Scientist: The target is an ANTAR domain-containing protein from Blastococcus, possibly just one domain of it: MIRPPSGDPSSTPRTGVEDVPVLDGAPHVFLPAEVTRLRGELAAAIEHTTNLEAALATNRRIGMAIGILMATRKIAEDVAFEALRDASMQRNEKLRDVAEDVIHTGTLE

The starting antibody Fv, numbered sequentially along each chain, is: VH: QVQLQQSGPELVRPGVSVKISCKGSGYTFTKVHMHWVKQSHAESLEWIGVISPRTGAANYNQKFKDKATMTVDISSSTAYLELARLTSEDSAIYYCARNDFLLDGFAYWGQGTLVTVSS VL: DIVMTQTPKFLLVSAGDKVTITCKASQSIRSYITWYQQKPGQSPKLLIYYANRRNTGVPDRFTGSGYGTDFTFTISTVQAEDLAVYFCQQDDQNPDTFGGGTKVEIK

Co-folded model of the target and the binder:
């Protein structure tokens, strides 16, 4: 087992210096194709998570409207979202504008 | 995968009408607005309007209200742009476009339909 | 209609240079600006939405900033594949309006 150099971080590190997968200075490549693939998968997952967080932050007002509908109509989040979307498509209005109406009036009418 | 597939290029004479199609696939057609955009040259993009596929209701840029008619056919998941009484000023690439689910802006565009009006 | 004044119209730069493009709105559009890249023969590609959010798959070298009327799009280290026309768009109010575009060429 090519093992972790490790210890309790709150005490003397069993470090530690070794931070590999991690064989320092070694000219060898640990499973080079697998490492490349895993790094690609990790990067894609991080990017997806980052973009989702950005989308949610951008749509904070839509989230507020969903919360209002969940509370006032006692419905699940996905049902509240679909109610906003249905109103947007029925009125030919942007989803964010329908959400602002809900925030402003406290209802979807 | 979301795809917007437009009809092929049109070469037409002045004074006639043309109808461009945009077939949406990979998503629920009636749950997302469809937009149309005109590109007259490399640096000129103009918004034509937006249509709700659920109801067929459309909002037009005032500039295009007497030129363009947007319609949808829900059964085929296809949006249409009809351009009337074509002149050389209508020669352009026409795009359909839609936003992503929660995101502003047009994340998905058709490949464009070239309309050429020649005498 | 909200006028989007985009500058400059043209940039000739070297690979590795920083590119800065601005759009000024004739009235506040809050953060409702989107930046597109259009490579020759292609449809526009959404790079940045809501003033500063990168779309999925867009490299970190592309950034946006601004609020209200003054907006900036930046390519921190331009690469050869960034040759394109770049557009801003506002969708705060109908009709949506676009900037006049910026052609970026790499020498």
């Amino acid at each position: 087992m090519i093992r972790p150099p490790s210890g309790d971080p709150s005490s003397t590190p069993r470090t530690g210096v070794e931070d590999v997968p991690v064989l320092d200075g070694a000219p060898h490549v640990f499973l080079p194709a697998e490492v490349t693939r895993l790094r690609g998968e990790l990067a894609a997952a991080i990017e997806h998570t980052t973009n989702l967080e950005a989308a949610l932050a951008t749509n904070r007002r839509i989230g507020m409207a969903i919360g209002i509908l969940m509370a006032t109509r006692k419905i699940a989040e996905d049902v509240a979202f679909e109610a906003l979307r249905d109103a947007s498509m029925q009125r030919n209005e942007k989803l964010r504008d329908v959400a602002e109406d809900v925030i402003h009036t406290g209802t979807l009418e | 995968q979301v795809q917007l597939q437009q009809s092929g290029p049109e070469l037409v004479r002045p004074g006639v009408s043309v109808k461009i199609s945009c077939k949406g696939s990979g998503y629920t057609f009636t749950k997302v607005h469809m937009h149309w955009v005109k590109q007259s040259h490399a640096e000129s993009l103009e918004w034509i309007g937006v249509i709700s596929p659920r109801t067929g209701a459309a909002n037009y840029n005032q500039k295009f209200k007497d030129k363009a008619t947007m319609t949808v056919d829900i059964s085929s998941s296809t949006a249409y742009l009809e351009l009337a009484r074509l002149t050389s000023e209508d020669s352009a690439i026409y795009y359909c476009a839609r936003n992503d689910f929660l995101l502003d802006g047009f994340a998905y565009w058709g490949q464009g339909t070239l309309v050429t009006v020649s005498s | 209609d909200i006028v989007m004044t985009q500058t400059p119209k043209f940039l000739l730069v070297s690979a590795g240079d920083k590119v800065t493009i601005t759009c000024k709105a004739s009235q506040s559009i809050r953060s409702y600006i989107t930046w597109y890249q259009q490579k020759p023969g292609q449809s526009p590609k959404l790079l940045i939405y809501y003033a500063n959010r990168r779309n999925t798959g867009v490299p970190d070298r592309f950034t946006g900033s601004g609020y209200g009327t003054d907006f900036t799009f930046t390519i921190s280290t331009v690469q050869a594949e960034d040759l394109a026309v770049y557009f801003c768009q506002q969708d705060d109010q109908n009709p949506d309006t676009f900037g006049g575009g910026t052609k970026v060429e790499i020498k």

Where does it sit?

Colleague: On a mostly helical surface, including target N51 to T58 and F81 to R96, with a loop at N92 to K94. All structures and binding effects here are computed, and none is experimentally tested. Each candidate is compared with the template, the best design so far, and replaces it only if predicted to be better.

Scientist: Judge heavy-chain T55->N / light-chain N94->D: does predicted binding drop?

Colleague: No, it climbs, and this becomes the template. In CDR-H2, N55 hydrogen-bonds to the backbone of target Q90, a residue threonine only rested against. In CDR-L3, D94 turns a hydrogen bond with target K94 into a salt bridge. Either could help, and the pose also shifts.

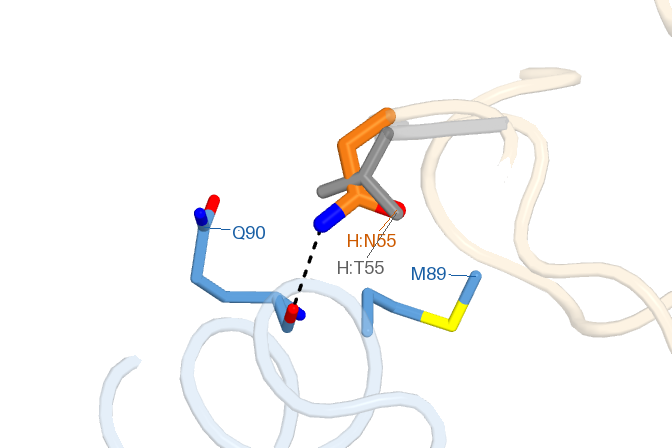
Heavy-chain T55->N by target M89 and Q90, with the old binder overlaid on the new pose; old side chains are gray, new ones orange and target residues blue. In every panel, a dashed line is a polar contact in that particular model; the text counts only contacts that most of the models share.

Scientist: Is heavy-chain H33->F / A58->T / light-chain D92->F predicted to bind more tightly or loosely?

Colleague: Far more loosely. In CDR-H1, F33 packs against target M89, N92 and E93 but cannot make histidine's hydrogen bonds to S88 and N92. Heavy-chain 58 stays peripheral, and light-chain F92 gains a backbone bond to target R96. With the pose shifting, no single swap can be blamed.

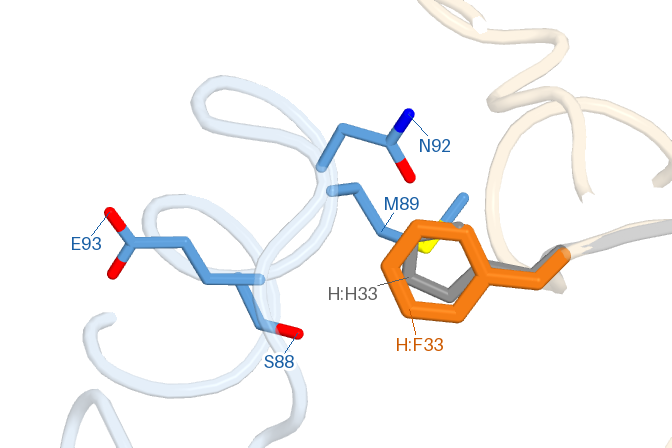
Heavy-chain H33->F, overlaid, with target S88, M89, N92 and E93.

Scientist: Characterise heavy-chain V32->N / H33->F / L102->V.

Colleague: Improved predicted binding, so all three enter the template. The pose shifts, and in CDR-H3 the smaller V102 adds target N51 and A54 to leucine's contacts with A55 and F81, suggesting a better fit. N32 only grazes target M89. F33 again trades hydrogen bonds for packing alone, so its outcome seems to depend on its companions.

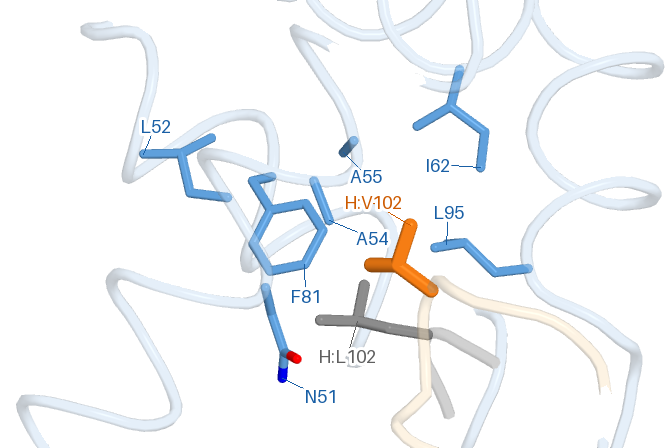
Heavy-chain L102->V among target N51, A54, A55 and F81.

Scientist: Does predicted binding drop with heavy-chain A57->G / F101->T / light-chain D92->F?

Colleague: Yes, it drops. Heavy-chain F101 lies against target F81, R85, M89 and L95, while little threonine keeps only F81. G57 loses the backbone hydrogen bond to target N92, and light-chain 92 remains marginal. Either loss could contribute.

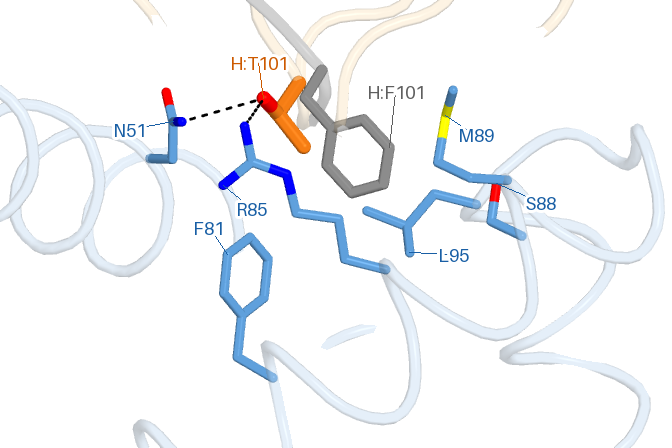
Heavy-chain F101->T by target F81, R85, M89 and L95.

Scientist: Tighter or looser for heavy-chain S52->N / light-chain D92->F?

Colleague: Much looser, by prediction. In CDR-H2, N52 keeps serine's bond to the target M89 backbone and adds one to N92, but stops packing on M89. Neighbouring N55 and A57 lose their bonds to target Q90 and N92, so the larger residue may unsettle the loop. Light-chain F92 hardly reaches the target.

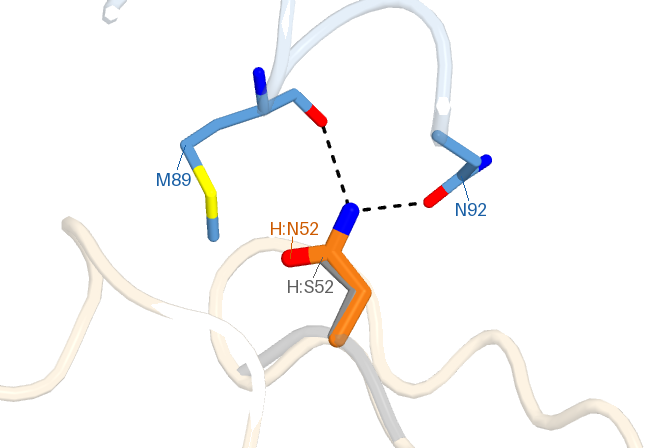
Heavy-chain S52->N, overlaid, with target M89 and N92.

Scientist: What is the outcome of heavy-chain F33->I / S52->Y / light-chain R53->V?

Colleague: Severely impaired predicted binding. I33 retains target M89 but loses N92. Bulky Y52 bonds to the backbone of target N92 instead of M89, and heavy-chain A57 loses its own bond. In CDR-L2, V53 still touches target T58 but lacks arginine's hydrogen bond to its backbone.

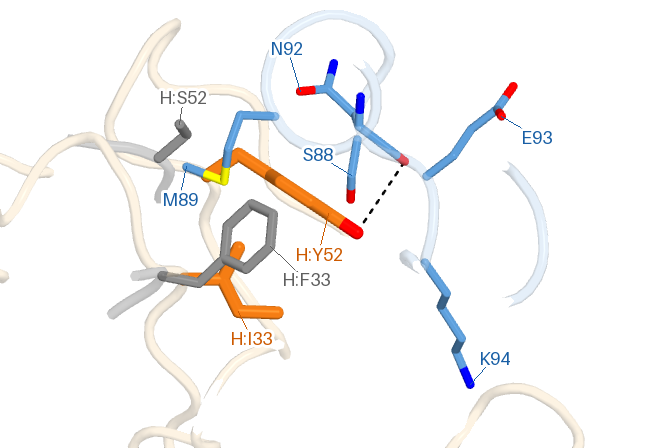
Heavy-chain S52->Y and F33->I near target M89 and N92.

Scientist: Judge heavy-chain F33->Y / light-chain D94->W: is there a drop?

Colleague: Yes, predicted binding falls, in a different pose. Y33 leaves target N92 and hydrogen-bonds to S88 and the R85 backbone. W94 spreads over target M89 and N92 to K94, but gives up the salt bridge, which the added surface may not repay.

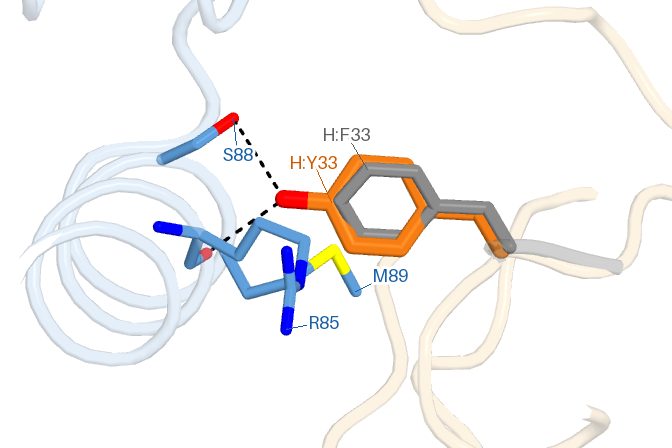
Heavy-chain F33->Y, overlaid, with target R85, S88 and M89.

Scientist: Does light-chain Y32->F / D92->F / Q93->T bind more tightly or loosely?

Colleague: Neither; it is predicted to bind about as well, and the template stays. F32 in CDR-L1 lies against target R96 as tyrosine does, so the hydroxyl looks dispensable. Positions 92 and 93 make little or no contact. D92->F is tolerated here, which hints that its companions drive the earlier losses.

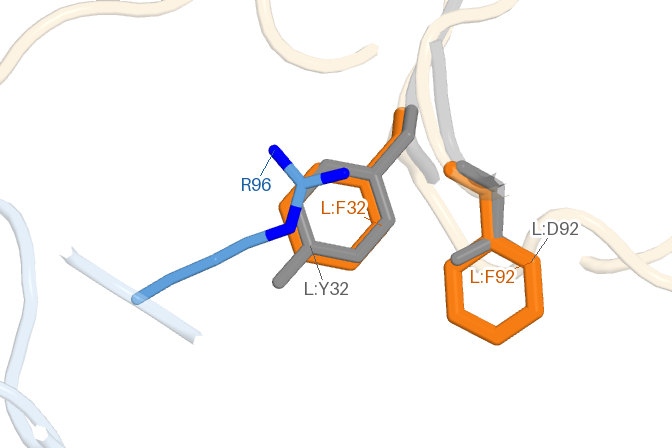
Light-chain Y32->F and D92->F beside target R96.

Scientist: Characterise heavy-chain F33->W / light-chain N55->Q.

Colleague: Impaired predicted binding. W33 keeps target M89, extends to S88, E93 and K94, and hydrogen-bonds to N92. Light-chain 55 has no stable contact either way. The contacts don't explain the loss, though the larger ring may fit awkwardly.

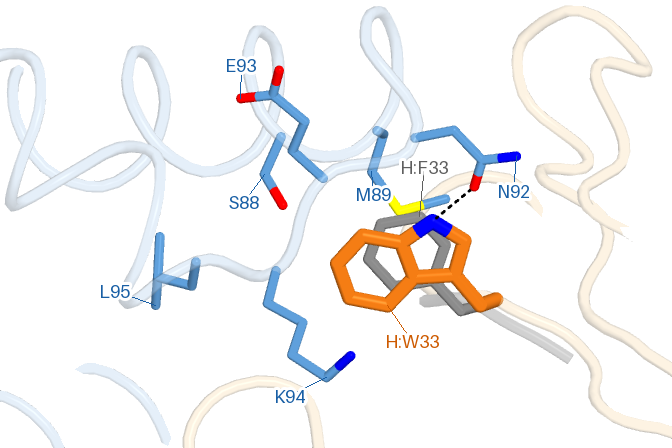
Heavy-chain F33->W against target S88, M89 and N92 to K94.

Scientist: Does binding drop with heavy-chain I51->V / S52->A / R54->N?

Colleague: Yes, in the prediction. Without a hydroxyl, A52 loses the bond to the target M89 backbone. N54 still touches M89 but forfeits arginine's salt bridge to target D86 and hydrogen bond to Q90. Position 51 stays peripheral, so the lost polar contacts are the likelier cause.

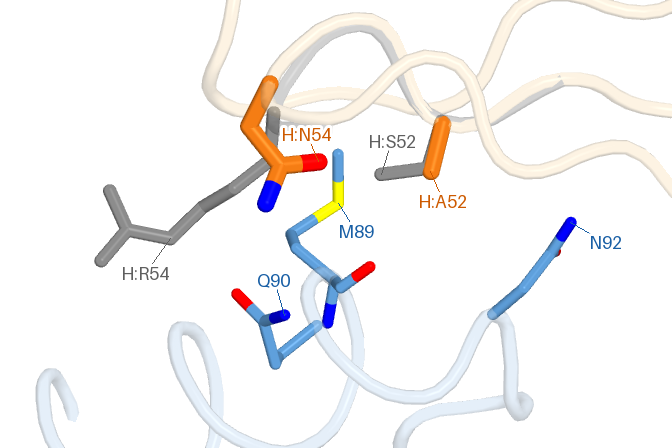
Heavy-chain R54->N and S52->A, overlaid, with target M89, Q90 and N92.

Scientist: Tighter or looser for heavy-chain F101->L / light-chain R53->Y?

Colleague: Looser, as modelled. L101 keeps target R85 and L95 but loses F81 and M89, which the broad ring also spans. Y53 lies against target A54 and T58 without arginine's backbone bond. Both changes could cost something.

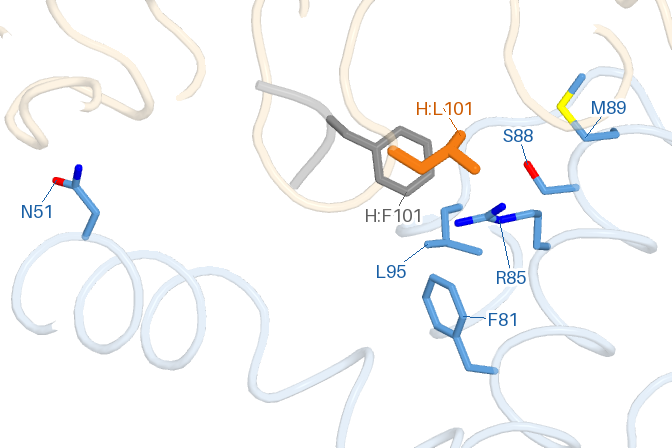
Heavy-chain F101->L near target F81, R85, M89 and L95.

Scientist: What comes of heavy-chain F33->D / light-chain D96->E?

Colleague: Greatly impaired predicted binding. D33 forms a salt bridge with target R85, and E96, previously out of contact, forms one with target K94. But the pose shifts, position 33 leaves target M89 and N92, and heavy-chain K31 and S52 lose their bonds to target E82 and M89. The new charge pairs seem to displace a better arrangement.

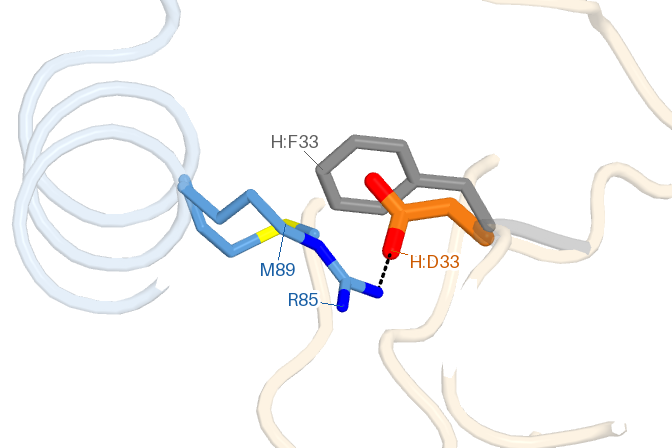
Heavy-chain F33->D, overlaid, with target R85 and M89.

Scientist: Judge heavy-chain N55->T / V102->L / light-chain Y32->F: does it drop?

Colleague: Yes, predicted binding drops sharply. T55 loses the bond to the target Q90 backbone, and L102 keeps F81 but misses N51, A54 and A55. Light-chain F32 still covers target R96 and is tolerated earlier, so the heavy-chain reversions are the likelier cause.

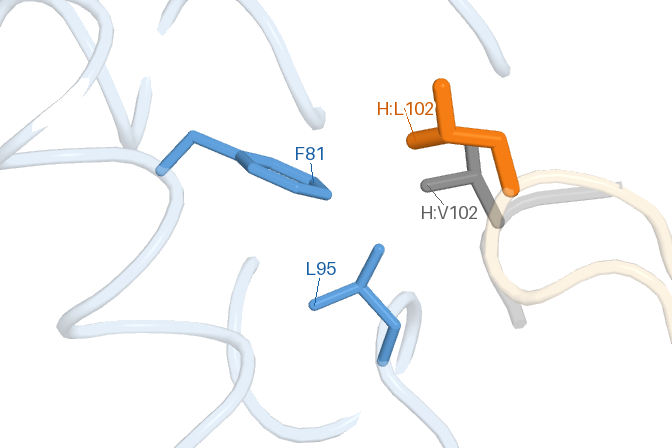
Heavy-chain V102->L, overlaid, with target F81 and L95.

Scientist: Is heavy-chain F33->H / light-chain D94->K / D96->K tighter or looser?

Colleague: Far looser, by prediction. H33 regains its bond to the target S88 backbone. However, light-chain 94 loses its salt bridge, and light-chain K96 puts positive charge beside target K94. The pose shifts and light-chain D91 switches its salt bridge from target R96 to K94. Repulsion plausibly contributes.

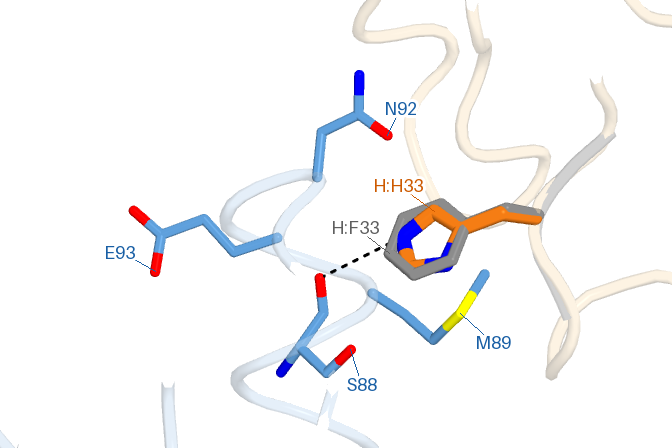
Heavy-chain F33->H, overlaid, with target S88, M89, N92 and E93.

Scientist: Characterise heavy-chain R54->T / N55->S / A57->F.

Colleague: Heavily impaired predicted binding. In the template, these CDR-H2 residues bond to target D86, Q90 and N92. The candidate has no reliable modelled placement, so its contacts cannot be read.

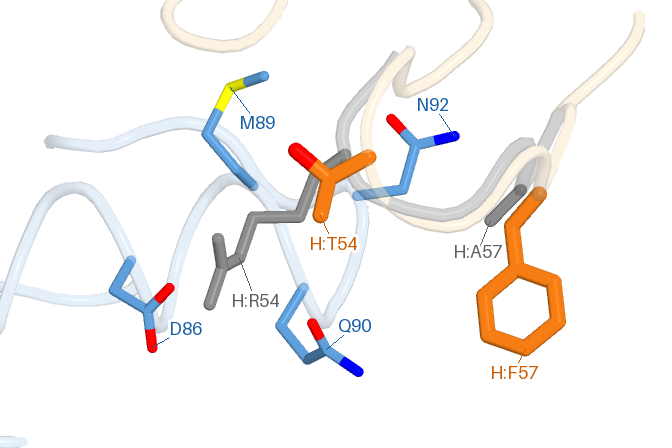
Heavy-chain R54->T and A57->F laid onto the template's pose, with target D86, M89, Q90 and N92.

Scientist: Does predicted binding drop with heavy-chain N55->Q / D100->Y?

Colleague: Yes, it drops. Q55 preserves the bond to the target Q90 backbone and adds packing, while Y100 gains a backbone bond to target N51, which aspartate only brushes. These contacts don't explain the decline, though neighbouring F101 does lose target F81.

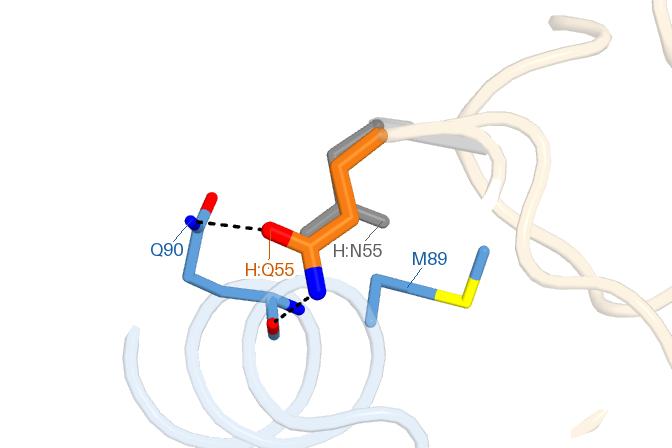
Heavy-chain N55->Q beside target M89 and Q90.

Scientist: Tighter or looser for heavy-chain N32->D / S52->T?

Colleague: Much looser, as computed. D32 gains a salt bridge to target R85, but T52 bonds to target N92 in place of the M89 backbone. Heavy-chain N55 and A57 lose their original bonds, and light-chain D94 its salt bridge. Even an added methyl may crowd position 52, though that swap isn't isolated.

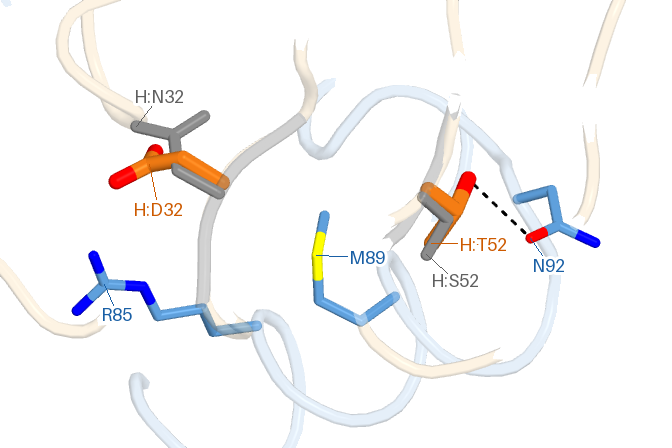
Heavy-chain S52->T and N32->D, overlaid, with target R85, M89 and N92.

Scientist: What is the outcome of heavy-chain R54->Y / F101->T / L103->T?

Colleague: Essentially unchanged predicted binding, so the template stays. Y54 packs against target M89 and Q90, and heavy-chain K31 takes over the salt bridge to D86. T101 trades the ring's broad packing for hydrogen bonds to target N51 and R85. T103 remains marginal, and heavy-chain D104 loses its bridge to target R96. The new contacts apparently offset the losses.

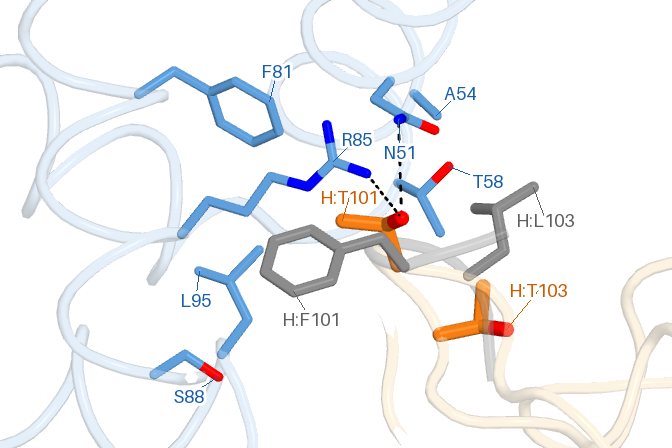
Heavy-chain F101->T and L103->T near target N51, T58 and R85.

Scientist: Which design is best overall?

Colleague: The one carrying heavy-chain V32->N / H33->F / T55->N / L102->V and light-chain N94->D. It is predicted to bind far better than the start, with a confidently modelled interface: VH: QVQLQQSGPELVRPGVSVKISCKGSGYTFTKNFMHWVKQSHAESLEWIGVISPRNGAANYNQKFKDKATMTVDISSSTAYLELARLTSEDSAIYYCARNDFVLDGFAYWGQGTLVTVSS VL: DIVMTQTPKFLLVSAGDKVTITCKASQSIRSYITWYQQKPGQSPKLLIYYANRRNTGVPDRFTGSGYGTDFTFTISTVQAEDLAVYFCQQDDQDPDTFGGGTKVEIK

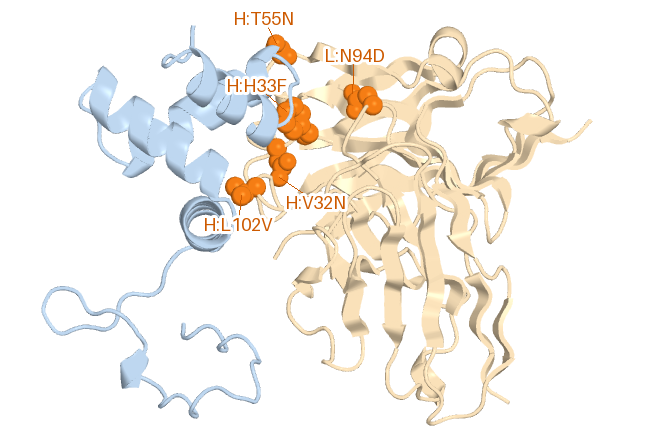
The final complex, with the target pale blue, the binder pale orange and side chains that differ from the start as orange spheres.

Scientist: What does this target want from a binder?

Colleague: The predictions favor a close fit around target M89 to N92, with small heavy-chain S52, N55 and A57 supplying hydrogen bonds and F33 packing alongside. They favor compact heavy-chain V102 against target A54, A55 and F81. Heavy-chain F101 and R54 suit their places, though both can be replaced when other contacts compensate.

They also favor matched charges: heavy-chain K31 and R54 facing target E82 and D86, and light-chain D94, light-chain D91 and heavy-chain D104 facing target K94 and R96. On the light chain, a ring at 32 covers target R96, and R53 bonds to target T58.

Since swaps come in groups, individual roles remain inferences. The predictions argue against enlarging heavy-chain 52, putting larger rings or a charge at heavy-chain 33, placing lysine near target K94, and gaining salt bridges at the expense of the CDR-H2 hydrogen bonds.